# Designing a minibinder against an Ecp2 effector protein

The target is an Ecp2 effector protein domain-containing protein from Dothideomycetes.

Target sequence: MAPKIFFYLFAAAGITTATAAAVPDAAPAPVPFTIPSDVEILDLRTEEDKKSGKAHKRTPGGVYVCKAIEFDAKQGCKLIVTSWGNPTSLIGTEYNNVISSAGADVGTNCQFFDAFSNGQCTGQGYLDINNPGLGDFRTVPWAGDKAVSWNDITTCIKCWY

Starting binder: MSEEEELEAALEYLYNKLKDLTGDRVRTMFYKLRSGNYLIAEAERKDGILYIRVYDAKEPDKEIERIIIR

In silico complex, binder last:
Amino acid sequence: MAPKIFFYLFAAAGITTATAAAVPDAAPAPVPFTIPSDVEILDLRTEEDKKSGKAHKRTPGGVYVCKAIEFDAKQGCKLIVTSWGNPTSLIGTEYNNVISSAGADVGTNCQFFDAFSNGQCTGQGYLDINNPGLGDFRTVPWAGDKAVSWNDITTCIKCWY
Amino acid sequence: MSEEEELEAALEYLYNKLKDLTGDRVRTMFYKLRSGNYLIAEAERKDGILYIRVYDAKEPDKEIERIIIR
């Protein structure tokens, strides 16, 4: 009871912002997520990057995606590799609209979107997938309709590394 | 760390990540609590005003925190 009442009272009166912005030293550090070393790669880099002759390392620049929650590989998992910042459609891949858990490699940050149109990731919003990842996309409501989760709706991603 | 301390640390973390949001699309982040449950943060900039709401994933209709930044 106290934390909710405390935050409500503290936030009353429509106060904009923070006095203050240091990241607290007491914040729990996320436990690093480790991608299996034997994972199959789904290489969705641009043709230009694929033809460069430089093999891109699976890390950084990969996001591990699974069709089942909790990274259960029985229904399939892969490491998706993308070009830096490139809107990357999953349409036509086996991972379109089926992702239920995901985690980016250390040093990789991704945005997951529910639509792709005109060469861009589009839709009602995006979900950050970093390291550590999210083990159950059903736990995150979708901004387009809060009765719908992020489960099985990811159609386009962008990642930076 | 107590549950209250964890919540306060999680809120500070989420605020610091979202306070500089650019663009108008809703950005969703999460913070995994030691209990295994998630806090969900949604940020949206509308008409130059940044709105951040935070709630427990198990109680999405009950806001824990709402922040408005001009």

All structures and binding effects described here are computer predictions, not measurements.

## Lysine at 25, phenylalanine at 38

Q: The binder's loop residue Arg25 lies against target Phe113, Gly125 and Tyr126 and hydrogen-bonds to the Cys121 backbone, while its strand 2 residue Tyr38 touches target Leu134. What happens with lysine in place of Arg25 and phenylalanine in place of Tyr38?

A: The design is predicted to bind much worse, with no reliable pose. Losing arginine's flat, hydrogen-bonding tip or tyrosine's hydroxyl could be responsible.

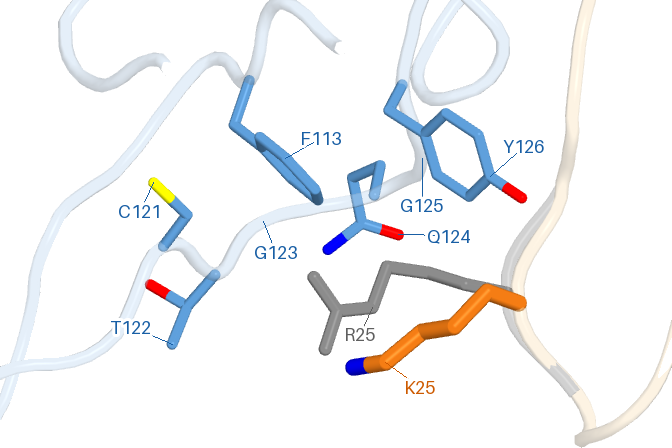
Lysine at 25, overlaid on the earlier pose near target Phe113, Cys121 and Tyr126, with the old side chain gray, the new one orange and target residues blue. Throughout, dashed lines are the polar contacts of just the one model drawn; the discussion ignores those that don't recur across predictions.

## Serine at 29 and 30, aspartate at 35

Q: In binder strand 1, Met29 touches target Asp128, and Phe30 rests against target Leu127, Ile129, Gly133 and Leu134. Binder Ser35, in a loop, has no lasting contact. How does serine in place of Met29 and Phe30, with aspartate in place of Ser35, fare?

A: Predicted binding is much worse, and no dependable pose emerges. Stripping a ring from that hydrophobic patch is a plausible cause, though the substitutions cannot be separated.

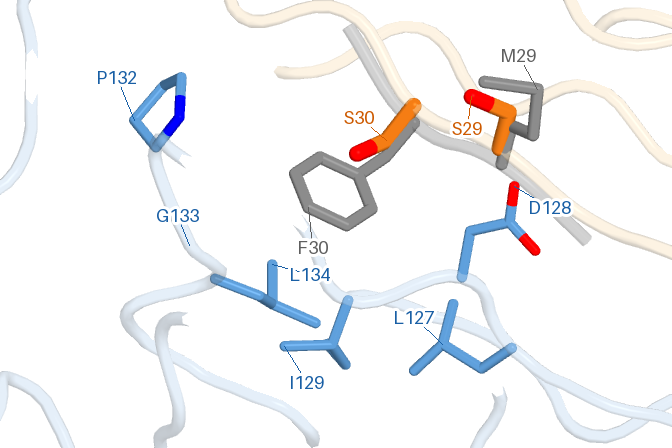
Serines at 29 and 30, overlaid on the earlier pose near target Leu127, Asp128, Ile129 and Leu134.

## Glutamine at 8

Q: Binder Glu8, in helix 1, makes no consistent target contact. What does glutamine in place of Glu8 do?

A: The design is predicted to bind about equally well. The pose moves and glutamine meets target Phe7, apparently to little effect. The starting binder remains the best design so far.

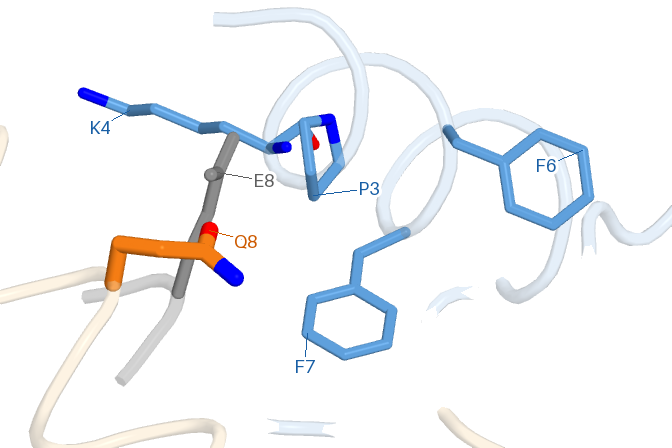
Glutamine at 8, with target Phe6 and Phe7.

## Arginine at 12, glutamate at 40, lysine at 65

Q: Binder Ile40, in strand 2, touches target Val140, while binder Glu12 (helix 1) and Glu65 (strand 4) lack regular contacts. What about arginine in place of Glu12, glutamate in place of Ile40 and lysine in place of Glu65?

A: This combination is predicted to bind much worse and has no trustworthy pose. A charge against hydrophobic Val140 is one suspect.

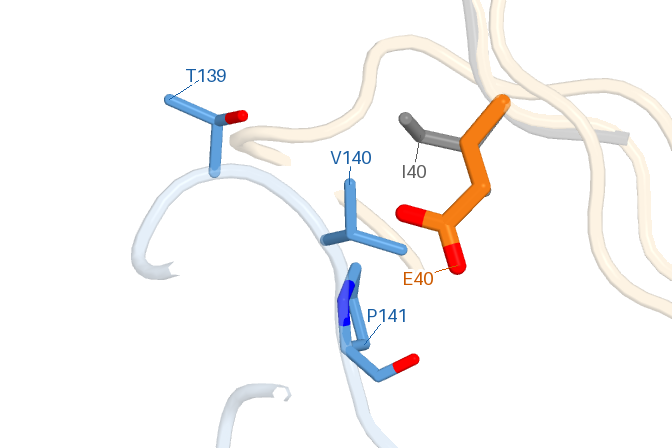
Glutamate at 40, overlaid on the earlier pose near target Thr139, Val140 and Pro141.

## Leucine at 9, methionine at 59, aspartate at 70

Q: Binder Ala9, in helix 1, touches target Ala27, while binder loop residues Glu59 and Arg70 hold no contact. What follows from leucine in place of Ala9, methionine in place of Glu59 and aspartate in place of Arg70?

A: Binding is predicted to be worse, and the pose is uncertain. Leucine may be too bulky, but any of the three could contribute.

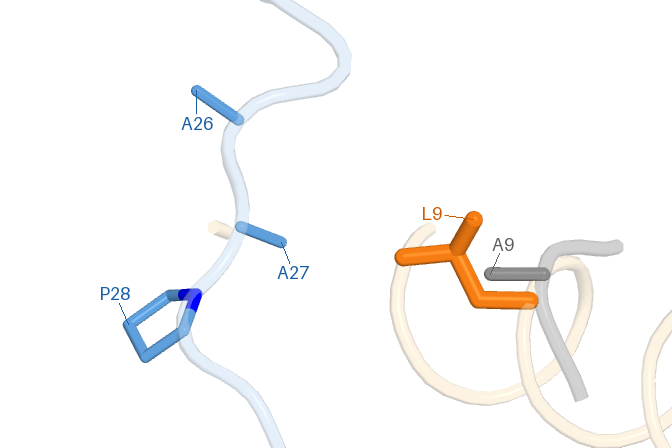
Leucine at 9, with target Ala26, Ala27 and Pro28.

## Alanine at 8, glutamine at 30, tyrosine at 70

Q: Of the binder's Glu8, Phe30 and Arg70, only Phe30 consistently touches the target, around Ile129 and Leu134. How does a design do with alanine in place of Glu8, glutamine in place of Phe30 and tyrosine in place of Arg70?

A: It is predicted to bind much worse, without a reliable pose. Both designs lacking a ring at 30 have suffered, suggesting that the ring matters, although each carries other changes.

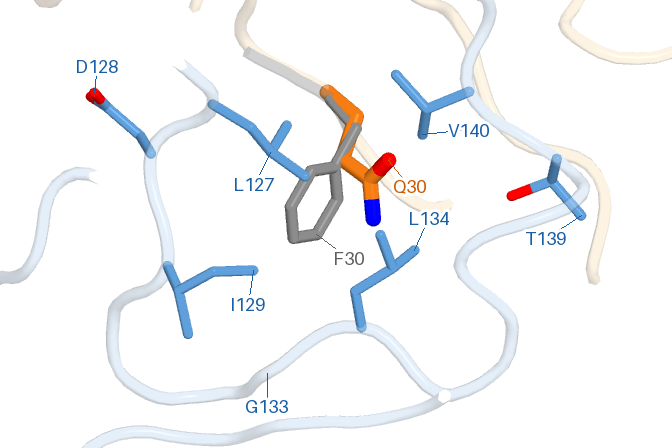
Glutamine at 30, overlaid on the earlier pose near target Leu127, Ile129 and Leu134.

## Methionine at 27

Q: Binder Arg27, in strand 1, lies against target Tyr126 and Asp128, forming a salt bridge with the latter. What is the effect of methionine in place of Arg27?

A: Predicted binding is essentially unchanged, and Arg27 stays. In a shifted pose, methionine touches both residues, so a long side chain may matter more than the charge.

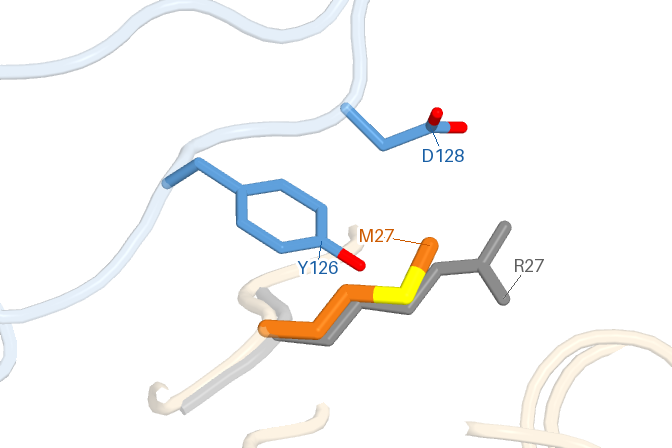
Methionine at 27, with target Tyr126 and Asp128.

## Lysine at 25, arginine at 38

Q: Binder Arg25 sits against target Phe113 and Tyr126, and binder Tyr38 against target Leu134. What comes of lysine in place of Arg25 with arginine in place of Tyr38?

A: The pair is predicted to bind much worse, and no clear pose forms. Arginine may suit Leu134 poorly, but Lys25 could equally be the problem.

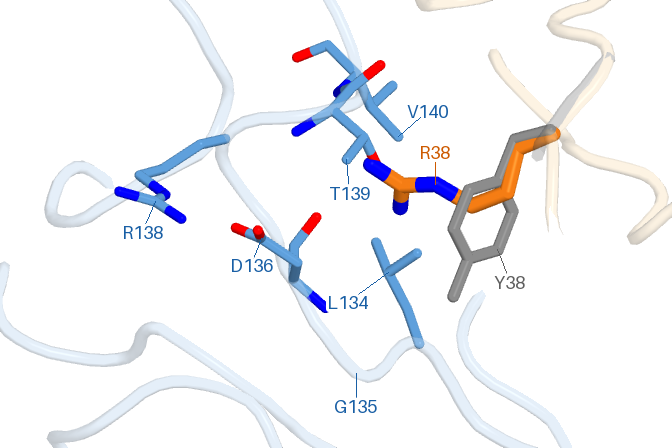
Arginine at 38, overlaid on the earlier pose near target Leu134 and Gly135.

## Histidine at 38

Q: Binder Tyr38 covers target Leu134. What happens with just histidine in place of Tyr38?

A: The design is predicted to bind worse, with an unreliable pose. This ties an effect to position 38 itself, where a smaller, more polar ring probably covers the leucine less well.

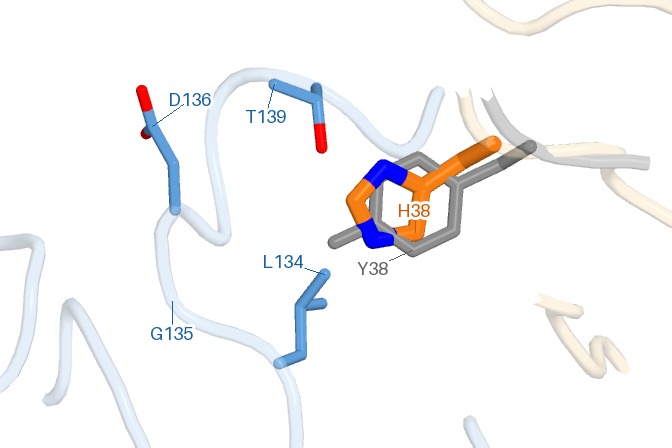
Histidine at 38, with target Leu134 and Gly135.

## Isoleucine at 28

Q: Binder Thr28, in strand 1, forms backbone hydrogen bonds with target Tyr126 and Asp128 and touches Leu127. How does isoleucine in place of Thr28 fare?

A: Worse binding is predicted, and the pose is doubtful. The larger side chain may crowd the paired strands.

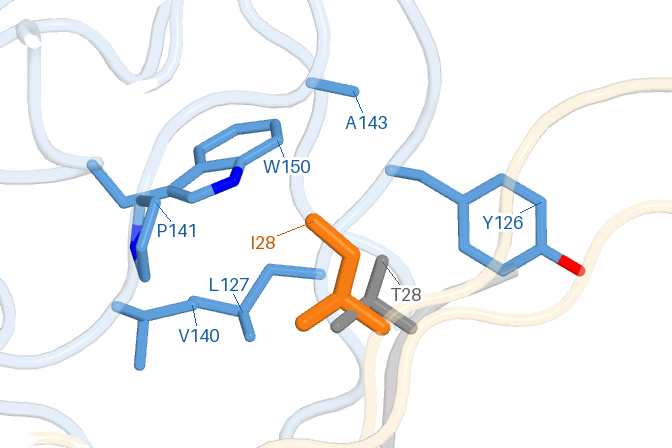
Isoleucine at 28, with target Tyr126, Leu127, Val140 and Trp150.

## Aspartate at 62, valine at 65

Q: Neither the binder's loop residue Lys62 nor its Glu65 keeps a target contact. What about aspartate in place of Lys62 and valine in place of Glu65?

A: This is predicted to bind much better and becomes the best design so far. The contacts don't explain it: neither new residue steadily touches the target, and binder Arg27 loses some packing against target Asp128 as the pose moves. Valine favors strands and may stabilize the binder, though Asp62 could also help.

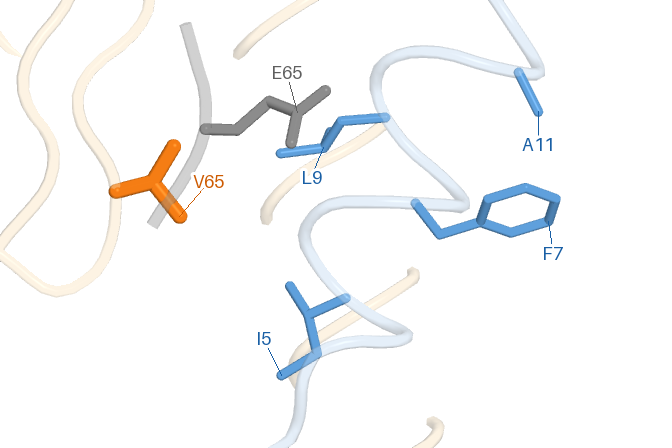
Valine at 65, with target Ile5, Phe7 and Leu9.

## Aspartate at 65

Q: Binder Val65 has no persistent target contact. What does aspartate in place of Val65 do?

A: Predicted binding becomes much worse. Aspartate touches target Lys4 and binder Thr28 gains target Val140, but in the altered pose binder Arg25 loses target Thr122, Gly123 and Gly125. Aspartate is a poor strand former, which may unsettle the binder's sheet.

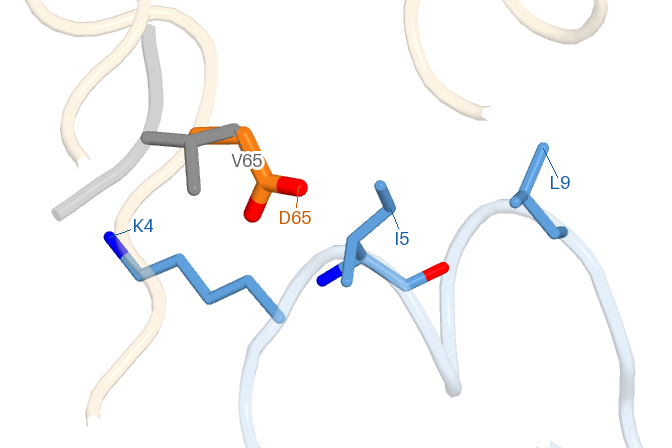
Aspartate at 65, with target Lys4, Ile5 and Leu9.

## Alanine at 31, glutamine at 42, isoleucine at 65

Q: In the best design so far, binder Tyr31 (strand 1) grazes target Pro28, binder Glu42 (strand 2) grazes target Pro141, and Val65 holds no contact. What happens with alanine in place of Tyr31, glutamine in place of Glu42 and isoleucine in place of Val65?

A: The design is predicted to bind better, and all three carry forward. The pose adjusts, with Gln42 hydrogen-bonding to the target's Pro141 backbone, Ile65 meeting target Leu9, and Ala31 still only brushing Pro28. Either new contact might help, but neither is isolated here.

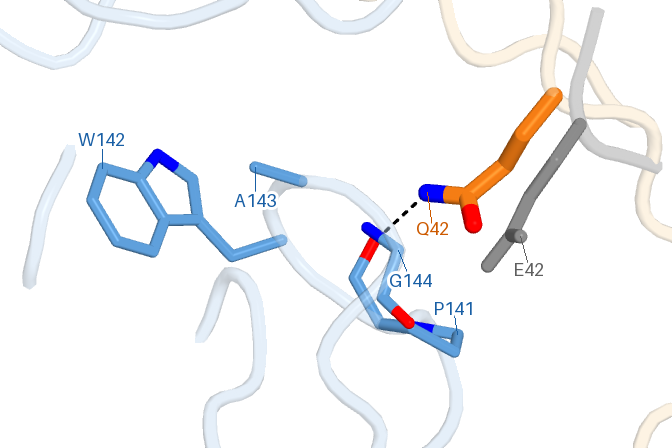
Glutamine at 42, with target Pro141, Trp142 and Ala143.

## Lysine at 42

Q: Binder Gln42 hydrogen-bonds to the backbone of target Pro141. How does lysine in place of Gln42 compare?

A: It is predicted to bind much worse, leaving no dependable pose. Lysine may miss that bond and add positive charge near target Lys146, which the starting binder's Glu42 paired with.

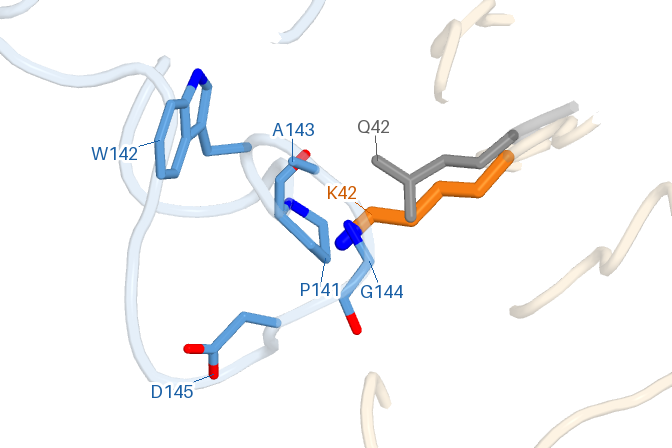
Lysine at 42, overlaid on the earlier pose near target Pro141, Ala143 and Asp145.

## Arginine at 8, proline at 26, glutamate at 42

Q: Binder Val26, in strand 1, pairs its backbone with target Gln124 and Tyr126 and touches Ala143. Binder Gln42 bonds to target Pro141, while Glu8 lacks a regular partner. What about arginine in place of Glu8, proline in place of Val26 and glutamate in place of Gln42?

A: Much worse binding is predicted, with no credible pose. Proline has no backbone NH and probably disrupts the strand pairing, though the other substitutions may contribute.

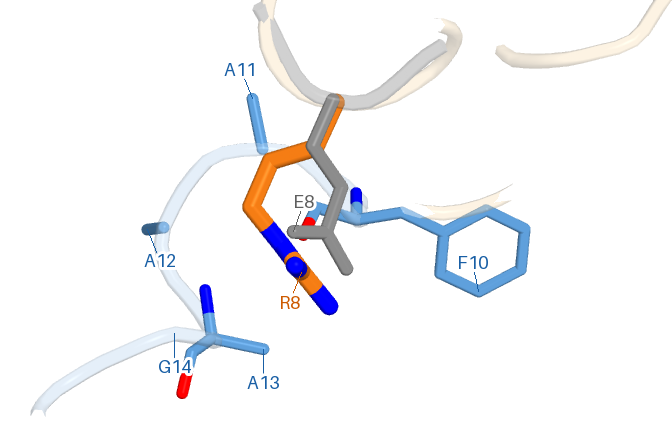
Arginine at 8, overlaid on the earlier pose near target Phe10, Ala11 and Ala12.

## Arginine at 38, serine at 57

Q: Binder Tyr38 now both touches target Leu134 and hydrogen-bonds to the Gly135 backbone, while the binder's loop residue Ala57 skims target Thr139. What follows from arginine in place of Tyr38 and serine in place of Ala57?

A: The design is predicted to bind much worse and lacks a reliable pose. Ser57 may share the blame, but tyrosine's combination of ring and hydroxyl seems hard to replace.

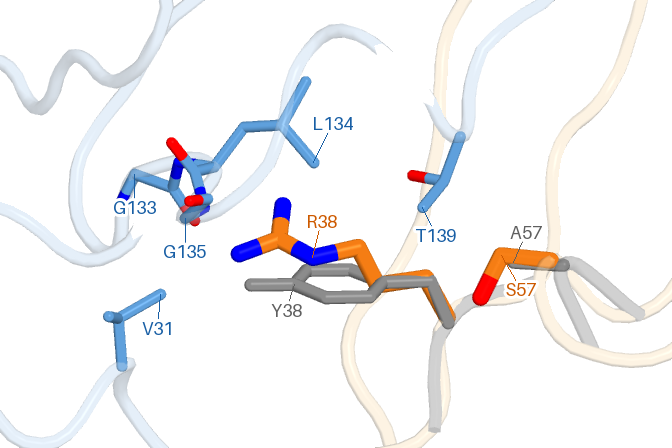
Arginine at 38 and serine at 57, overlaid on the earlier pose near target Leu134, Gly135 and Thr139.

## Tyrosine at 30

Q: Binder Phe30 nestles against target Leu127, Ile129, Gly133 and Leu134. What is the effect of tyrosine in place of Phe30?

A: Binding is predicted to be better, making this the best design so far. In a shifted pose, tyrosine gives up Leu127, keeps the other contacts and hydrogen-bonds to the backbone of target Asn130 and Pro132. Its hydroxyl likely adds polar anchoring while the ring preserves hydrophobic packing.

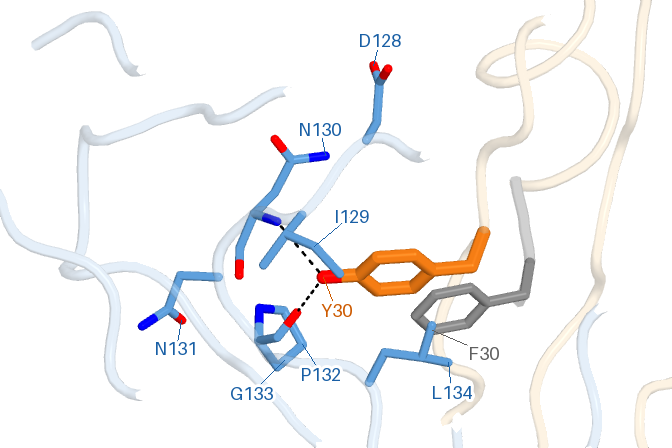
Tyrosine at 30, with target Ile129, Asn130, Pro132 and Leu134.

## Tryptophan at 12, glutamate at 32

Q: Binder Glu12 brushes target Phe6, and binder Lys32, in strand 1, rests on target Pro132. How does tryptophan in place of Glu12 with glutamate in place of Lys32 do?

A: The pair is predicted to bind worse. The pose moves, Trp12 finds no lasting partner and Glu32 still touches Pro132, so the contacts offer little explanation.

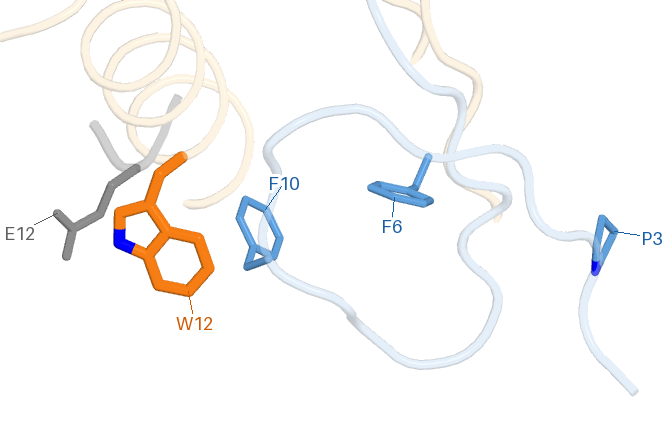
Tryptophan at 12, with target Pro3, Phe6 and Phe10.

## What this target wants

The best design overall carries Tyr30, Ala31, Gln42, Asp62 and Ile65. It is predicted to bind much better than the starting binder, with a confidently modelled interface.

Final binder: MSEEEELEAALEYLYNKLKDLTGDRVRTMYAKLRSGNYLIAQAERKDGILYIRVYDAKEPDDEIIRIIIR

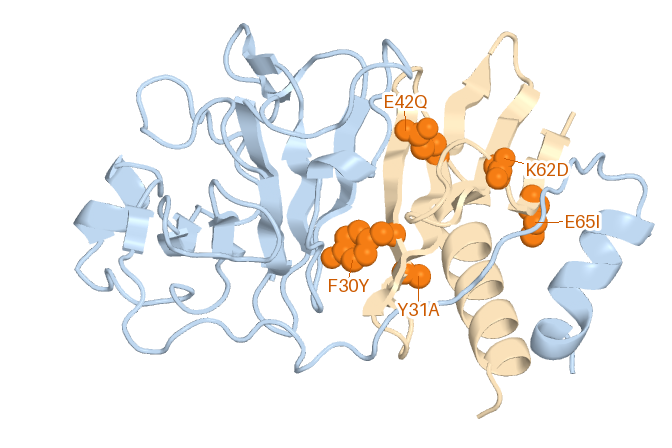
The whole final complex, with the target pale blue, the binder pale orange and side chains that differ from the start as orange spheres.

The predictions favor a binder strand that pairs with the target's Gln124 to Asp128 stretch through Val26 and a compact Thr28. Alongside it, binder Arg25 grips the target around Gly123, and position 27 accepts arginine or methionine against target Tyr126.

They also favor tyrosines at binder positions 30 and 38, which cover target Leu134 and hydrogen-bond to nearby backbone. Binder Ile40 and Tyr55 supply hydrophobic contact with target Val140 and Pro141, with neutral Gln42 bonding to the Pro141 backbone. Position 65 does best with a branched hydrophobic residue, even without a steady contact.

The predictions argue against isoleucine at 28, histidine at 38, lysine at 42 and aspartate at 65. Lysine at 25, proline at 26, loss of the ring at 30, arginine at 38 and glutamate at 40 also look unfavorable, though these appear only alongside other substitutions.